# Nanobody design against an alphaproteobacterial thioredoxin-like protein

The site on this thioredoxin-like fold domain-containing protein from Alphaproteobacteria posed a mixed chemical problem. A helical face placed flexible, charged lysines beside nonpolar alanine, proline and leucine, while a neighbouring strand offered polar backbone groups and had acidic residues nearby. A binder had to cover the nonpolar surface without leaving buried polar groups unpaired.

Binding was never measured, and all structures and outcomes described here were computed.

Target sequence: MGNFLKSASLSIILLFSVATSQAAELLMFEHVGCVVCKKFKAEMLPKYLTSKYAKEMPIRSIVAGDDAAYEGITLKSYPFYYSPTFILVEDNKELVRIRGFGGEELFWQQIANIYANHKHKFKS

Starting nanobody (VHH): EVQLVESGGGLVQAGGSLRLSCAASGSISSIELMGWYRQAPGKQRVVVASIFSDGTADYSNSVKGRFTISRDNAKNTVYLQMNSLKPEDTAVYYCWLFVRGRPLYWGQGTQVTVSS

Backbone model:
Amino acid sequence: MGNFLKSASLSIILLFSVATSQAAELLMFEHVGCVVCKKFKAEMLPKYLTSKYAKEMPIRSIVAGDDAAYEGITLKSYPFYYSPTFILVEDNKELVRIRGFGGEELFWQQIANIYANHKHKFKS
Amino acid sequence: EVQLVESGGGLVQAGGSLRLSCAASGSISSIELMGWYRQAPGKQRVVVASIFSDGTADYSNSVKGRFTISRDNAKNTVYLQMNSLKPEDTAVYYCWLFVRGRPLYWGQGTQVTVSS
């Protein structure tokens, strides 16, 4: 059963990077001093935190210049052209983005839509 | 890592007052936003109040005028002064904090029970 010749094959290490599965995240990209971003955090963020969406799409913000905060995440384009920009990421890849914050009613519609369209990809 | 330690909950009669505290410890930079939510038995979580590092505060309509949120930035501590308590305020109160670049953090909660 054991083949000692396999030991040499094991030195062939391989190169297989371990694909770490990453749960979905809602990334909020923002600039310092963004008035709309402060309005979102004051009026919307606490409500998002208490919603069913926050468990499956946990939110965090990333300010321009903090590249380490999203290192390893593949985005479709530069995320700071609009502030805020919300990007749903799963397995370190962008799925969809929302540009701007147009108020609570619109934001809930946008979140419900992206949830309905992508929930089959969410882990747990 | 960050830990949140909540205190100040308990049993109080309607019309009474309680002061909740939540201290953040561990390796954290400045905390942009701190807040409270609550969850009554069998109910959904609801927003209570939040406060920015500059002192700008927001409240849910159900607590405006009765509750006051404040913070001590040097101690990374947020407070909730709860006055004119009603039986409807009975819930587990959770603090949370928001630091840019990091996931949201929240505590394990403190029970507030308001008897009639």

Numbering ran sequentially along each chain and followed no antibody scheme.

In the starting model, the nanobody's CDR1 loop met target Lys41, and Phe52 of CDR2 lay across target Lys38, Lys41 and Ala42. CDR3 reached from the helical face to the strand carrying target Ser61. Framework residues Tyr37, Arg45 and Val47 together covered target Pro46, Lys47, Leu49 and Thr50. Each round mutated the current lead, initially this nanobody, and was compared with it.

## Round 1: Gly101→Tyr

With Gly101→Tyr in CDR3, computed binding went down sharply. The glycine had formed a backbone-to-backbone hydrogen bond with target Ser61, whereas the tyrosine variant could not be placed reliably. Such a bond holds two main chains close together, so a bulky ring may have crowded the strand or changed the turn of the loop.

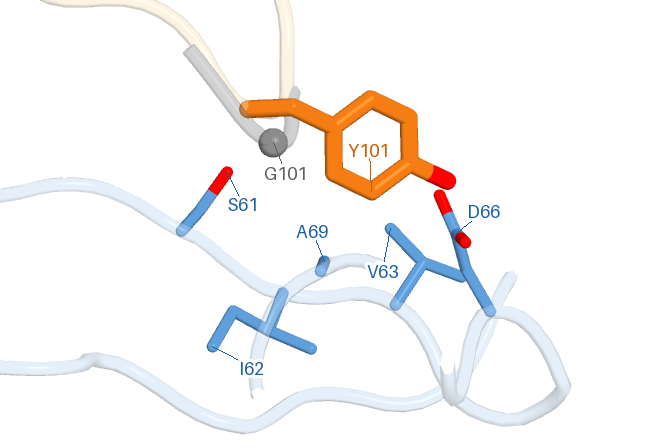
Gly101→Tyr near target Ser61, Val63 and Asp66, with the old side chain in gray, the new one in orange and target residues in blue. These views use one predicted model apiece and draw its polar contacts as dashes; the discussion ignores those that don't recur across predictions.

## Round 2: Asp58→Phe/Trp96→Ile

The Asp58→Phe/Trp96→Ile variant ranked lower than the current lead. Asp58 in CDR2 had only grazed target Ala42, while Trp96 in CDR3 had rested against target Pro46 and Leu49. The variant's position was uncertain. Isoleucine probably covered that nonpolar patch less well than a broad indole ring, although the two mutations were not separated.

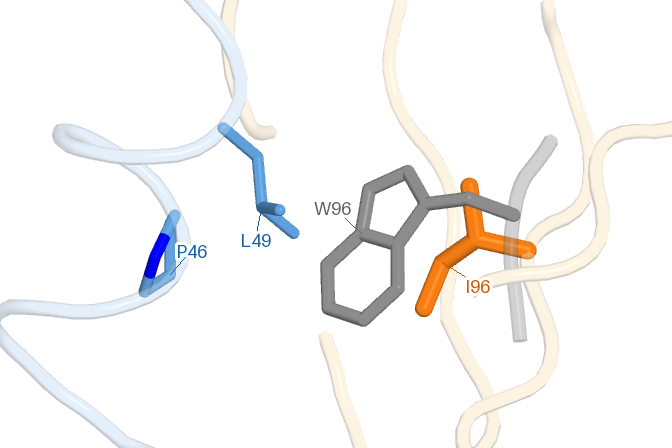
Trp96→Ile beside target Pro46 and Leu49.

## Round 3: Arg100→Leu

Predicted binding was weaker after Arg100→Leu. This CDR3 arginine had made a salt bridge with target Glu30, though it also sat near the like charge of target Lys41. No dependable arrangement emerged for the leucine variant. Losing the ion pair, or the arginine's long reach, may have cost more than relieving the repulsion gained.

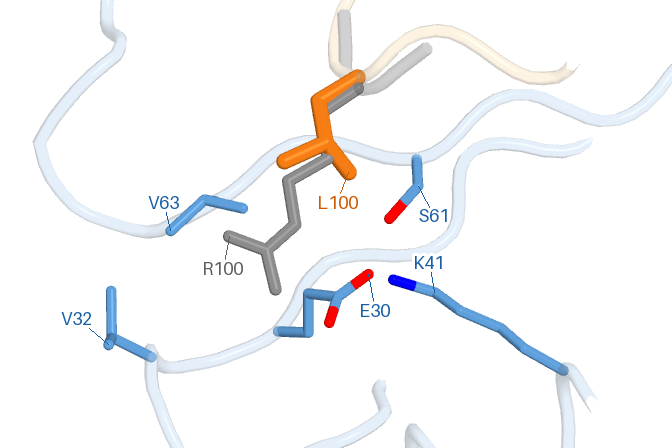
Arg100→Leu among target Glu30, Lys41, Ser61 and Val63.

## Round 4: Glu32→Asn/Phe98→Trp

The nanobody carrying Glu32→Asn/Phe98→Trp was predicted to bind far worse. Glu32 in CDR1 had lain along target Lys41 and formed a salt bridge with it. Phe98 in CDR3 had nestled against target Lys41, Leu45 and Ser61. The mutations removed a charge and enlarged a ring around the same lysine, and without a trustworthy model of the complex, neither could be singled out.

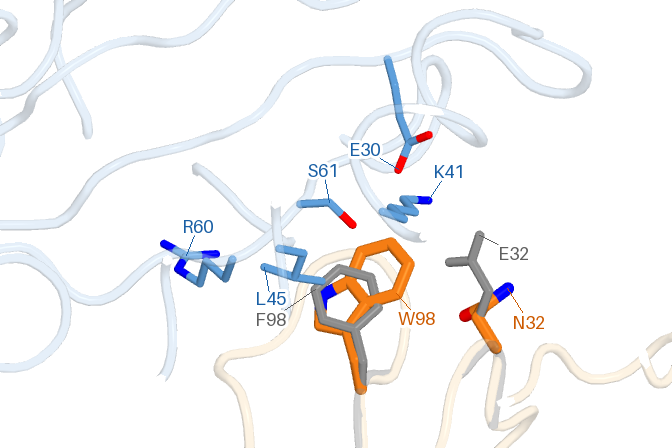
Glu32→Asn/Phe98→Trp laid onto the earlier design's pose, with target Glu30, Lys41, Leu45 and Ser61.

## Round 5: Glu32→Gln

Glu32→Gln ranked far lower, and its placement on the target was unresolved. Glutamine has nearly the size and shape of glutamate but cannot form a salt bridge. The result therefore suggested that the negative charge facing target Lys41 was valuable, even with the acidic target Glu30 close by.

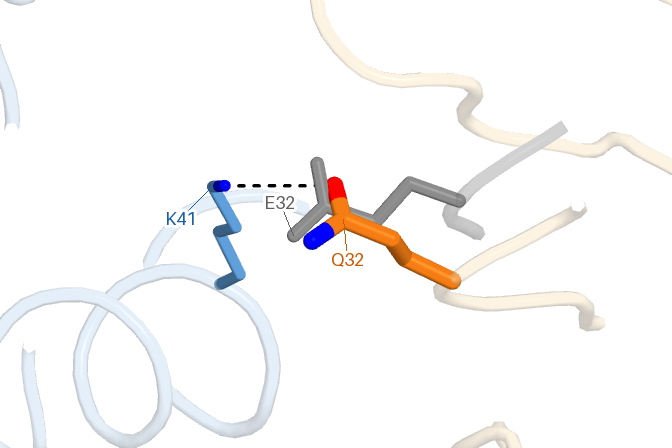
Glu32→Gln next to target Lys41.

## Round 6: Thr56→Lys/Phe98→Ile

Computed binding fell steeply with Thr56→Lys/Phe98→Ile. Thr56 in CDR2 had brushed target Lys38, and Phe98 had spanned the gap between target Leu45 and Ser61. The new contacts could not be assigned. A lysine could have repelled target Lys38, and a branched isoleucine could have filled the ring's space poorly, so either mutation might have been responsible.

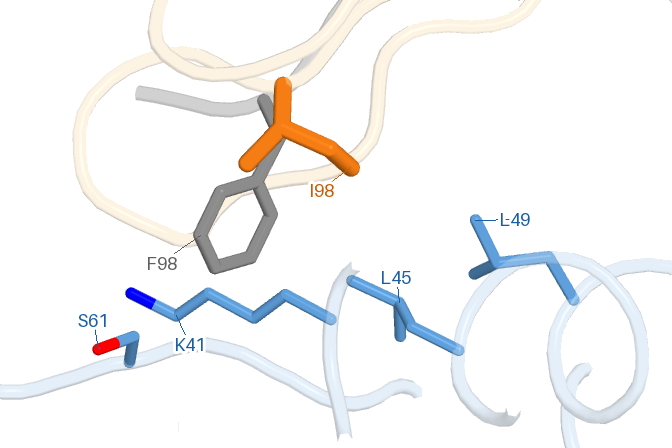
Phe98→Ile with target Lys41, Leu45, Leu49 and Ser61.

## Round 7: Leu33→Trp/Leu104→Phe

Leu33→Trp/Leu104→Phe made predicted binding much weaker. Leu33 in CDR1 had leaned on target Lys41, and Leu104 in CDR3 had lightly touched target Leu49 and Ile59. Both mutations added aromatic bulk, and the variant found no well-defined position. Crowding at one or both sites was a plausible cause, and the starting nanobody remained the current lead.

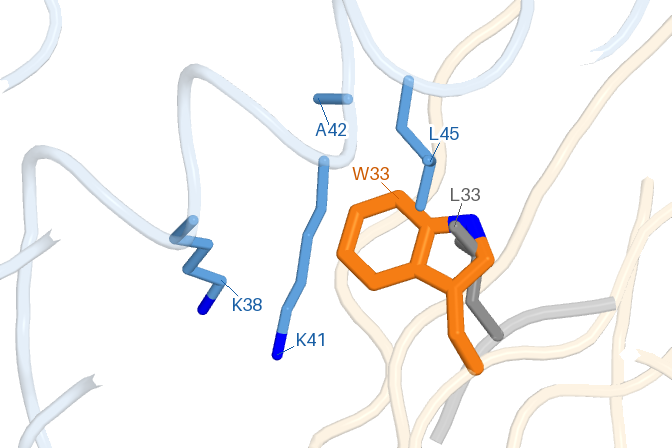
Leu33→Trp facing target Lys38, Lys41, Ala42 and Leu45.

## Round 8: Thr56→Asp/Gly101→Asn

With Thr56→Asp/Gly101→Asn, computed binding went up, and both mutations were carried forward. Asp56 turned a marginal contact with target Lys38 into a salt bridge, alongside the one from binder Asp54. Asn101 kept the backbone bond to target Ser61, added a hydrogen bond to target Asp66 and rested against target Ala69. Elsewhere, binder Arg45 gained a hydrogen bond to the backbone of target Ser51. Each new side chain found a complementary polar partner, so either or both may have contributed.

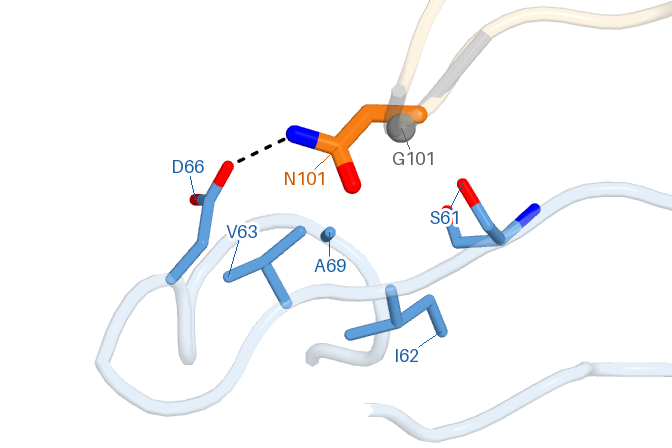
Gly101→Asn with target Ser61, Asp66 and Ala69.

## Round 9: Asp54→Arg/Asp56→Gly

Asp54→Arg/Asp56→Gly ranked far below the current lead. Both CDR2 aspartates had formed salt bridges with target Lys38, and the variant had no reliable bound geometry. One acid became a positive residue and the other lost its side chain, which probably turned an attractive setting for the lysine into a repulsive one.

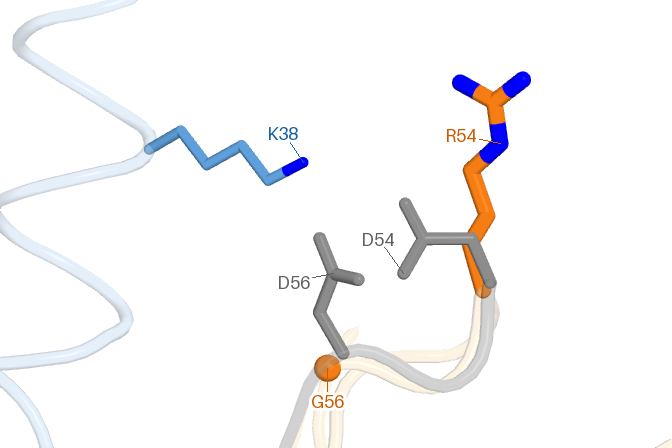
Asp54→Arg/Asp56→Gly around target Lys38.

## Round 10: Asn101→Leu

After Asn101→Leu, the nanobody was predicted to bind much worse. The asparagine had engaged target Ser61, Asp66 and Ala69, but the leucine variant could not be positioned with confidence. Leucine is similar in size, yet its side chain offers no hydrogen bond to an aspartate. Together with the tyrosine result, this suggested that the position tolerated large or greasy groups poorly.

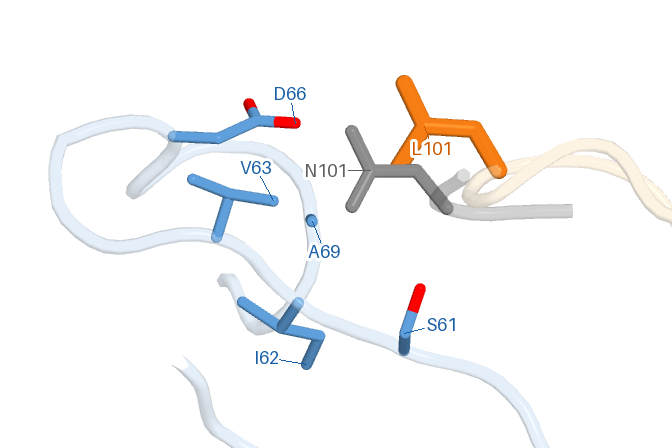
Asn101→Leu near target Ser61, Val63, Asp66 and Ala69.

## Round 11: Asp58→Tyr/Pro103→Gly

Predicted binding was much stronger with Asp58→Tyr/Pro103→Gly, and this variant became the current lead. Tyr58 settled against target Ala42, which the aspartate had scarcely reached. In CDR3, Pro103 had made no consistent contact, and Gly103 only skimmed target Ile59 and Arg60.

Other contacts shifted too. Binder Glu32 gained a hydrogen bond to target Ser61 and lost its close packing with target Lys41, though their salt bridge survived. Binder Tyr37 came to rest on target Pro46 and hydrogen-bonded to its backbone, while binder Arg45 released target Thr50 and Ser51. A ring probably suited the alanine's methyl group better than a carboxylate, and glycine may have let CDR3 relax, but neither mutation was tested alone.

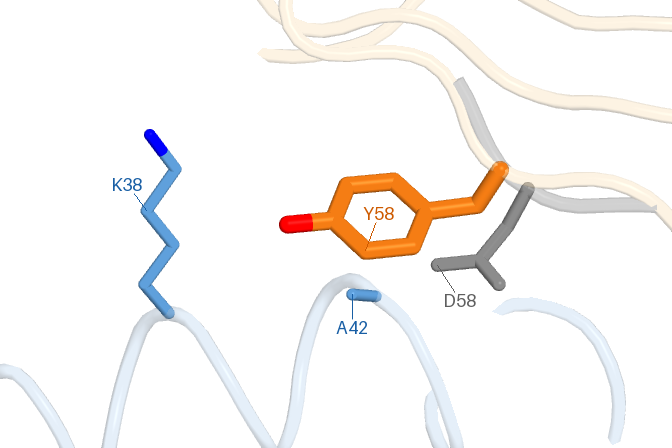
Asp58→Tyr beside target Lys38 and Ala42.

## Round 12: Glu32→Asn/Phe98→Trp

Glu32→Asn/Phe98→Trp, repeated on the current lead, sent computed binding far down. Asn32 lost both the salt bridge to target Lys41 and the hydrogen bond to target Ser61, keeping only a faint contact with the lysine. Phe98 by then lay against target Leu45, Ile59, Arg60 and Ser61, and Trp98 retained these contacts while adding a hydrogen bond to the serine. The losses thus pointed to binder position 32, consistent with round 5.

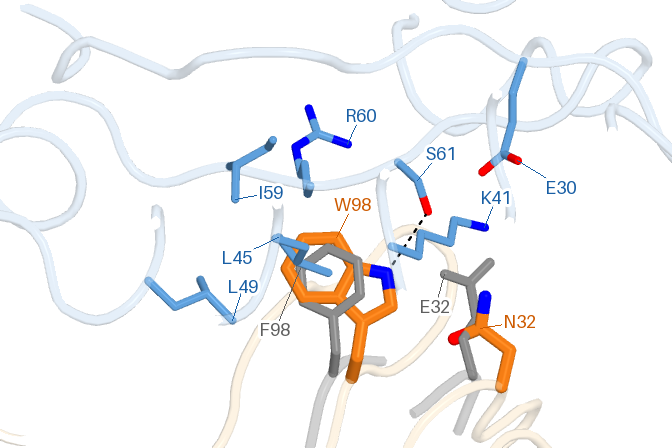
Glu32→Asn/Phe98→Trp among target Lys41, Leu45, Ile59, Arg60 and Ser61.

## Round 13: Leu104→Ala

The Leu104→Ala variant ranked higher and became the current lead. Alanine kept the leucine's contact with target Leu49, and binder Arg45 regained its contact with target Thr50. The smaller side chain may have let the surfaces fit together more easily, although the contacts explained the gain only in part.

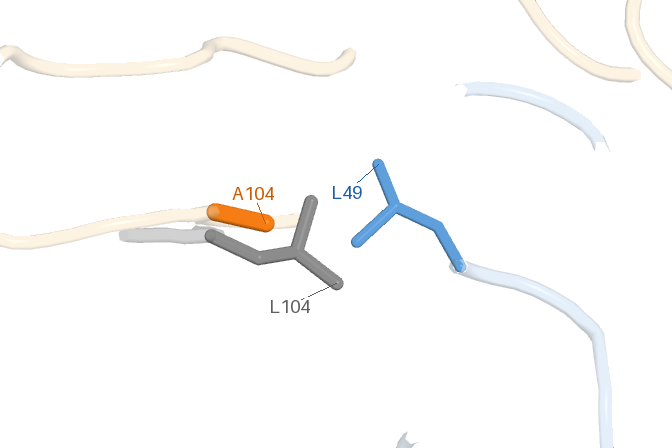
Leu104→Ala next to target Leu49.

## Round 14: Phe98→Trp

On its own, Phe98→Trp left predicted binding about the same, and it was not kept. Tryptophan met the same target residues as phenylalanine: Leu45, Ile59, Arg60 and Ser61. Binder Asn101 gained hydrogen bonds involving target Arg60 and Val63 and packed against target Asp66, without a net benefit. This tolerance for tryptophan further implicated Glu32→Asn in rounds 4 and 12.

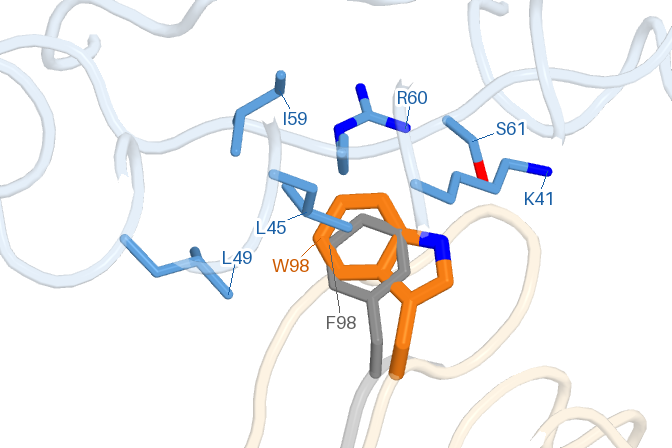
Phe98→Trp with target Leu45, Ile59, Arg60 and Ser61.

## Round 15: Gly103→Ala

Gly103→Ala drove computed binding sharply down. Both residues made only glancing contact with target Ile59 and Arg60, so the contacts did not explain the loss. The loop may have needed a backbone conformation or a close fit that glycine allowed more readily than alanine or proline.

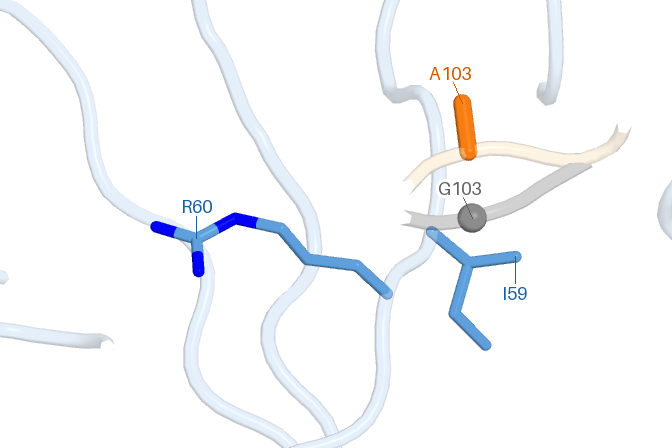
Gly103→Ala near target Ile59 and Arg60.

## Round 16: Phe98→Leu/Arg100→Lys

The Phe98→Leu/Arg100→Lys variant was predicted to bind far worse. Leu98 touched target Lys41 and Leu45 but lost the ring's contacts with target Ile59, Arg60 and Ser61. In the current lead, Arg100 lay against target Val63 and no longer paired with target Glu30, and Lys100 kept the valine contact. Losing the strand contacts at position 98 was the more visible explanation, though a cost from the lysine could not be excluded.

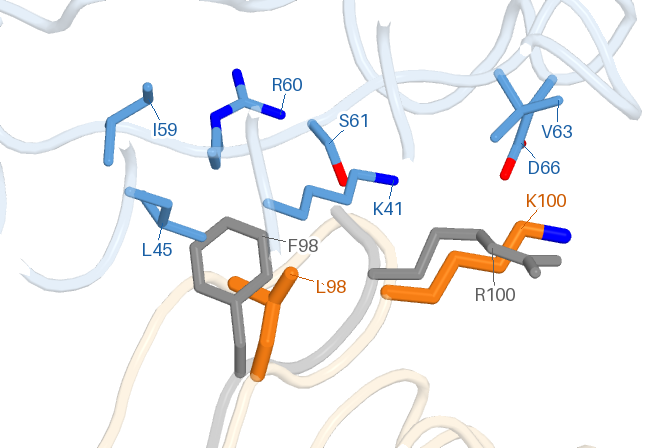
Phe98→Leu/Arg100→Lys among target Lys41, Leu45, Ile59, Ser61 and Val63.

## The final design

The best design was that of round 13, which carried Thr56→Asp/Asp58→Tyr/Gly101→Asn/Pro103→Gly/Leu104→Ala. It ranked far higher than the starting nanobody, and its interface was predicted with confidence.

Final sequence: EVQLVESGGGLVQAGGSLRLSCAASGSISSIELMGWYRQAPGKQRVVVASIFSDGDAYYSNSVKGRFTISRDNAKNTVYLQMNSLKPEDTAVYYCWLFVRNRGAYWGQGTQVTVSS

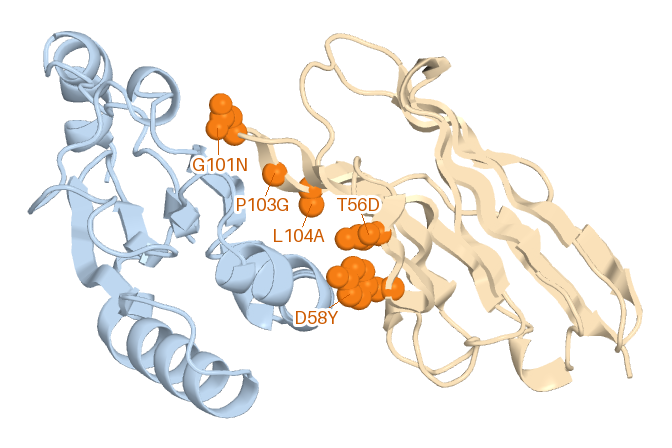
The whole final complex, with the target in pale blue, the binder in pale orange and side chains that differ from the start as orange spheres.

## What this target wanted from a binder

The predictions favored acids facing the target's lysines: binder Glu32 for Lys41, and binder Asp54 and Asp56 for Lys38. They also favored nonpolar cover over the helical face, supplied by binder Leu33, Tyr37, Val47, Phe52, Tyr58 and Trp96, although none of these was tested singly. At binder position 98, either phenylalanine or tryptophan linked that face to the strand.

Further along CDR3, the predictions favored Arg100, a compact polar Asn101 that met target Ser61 and Asp66, glycine at 103 and a small alanine at 104.

The clearest changes to avoid were neutralizing Glu32, placing leucine at 100, placing leucine or tyrosine at 101, and adding even a methyl group at 103. With less certainty, because the mutations came in pairs, the predictions also disfavored positive charge near target Lys38, aliphatic replacements for the binder's rings at 96 and 98, and extra bulk at 33 and 104.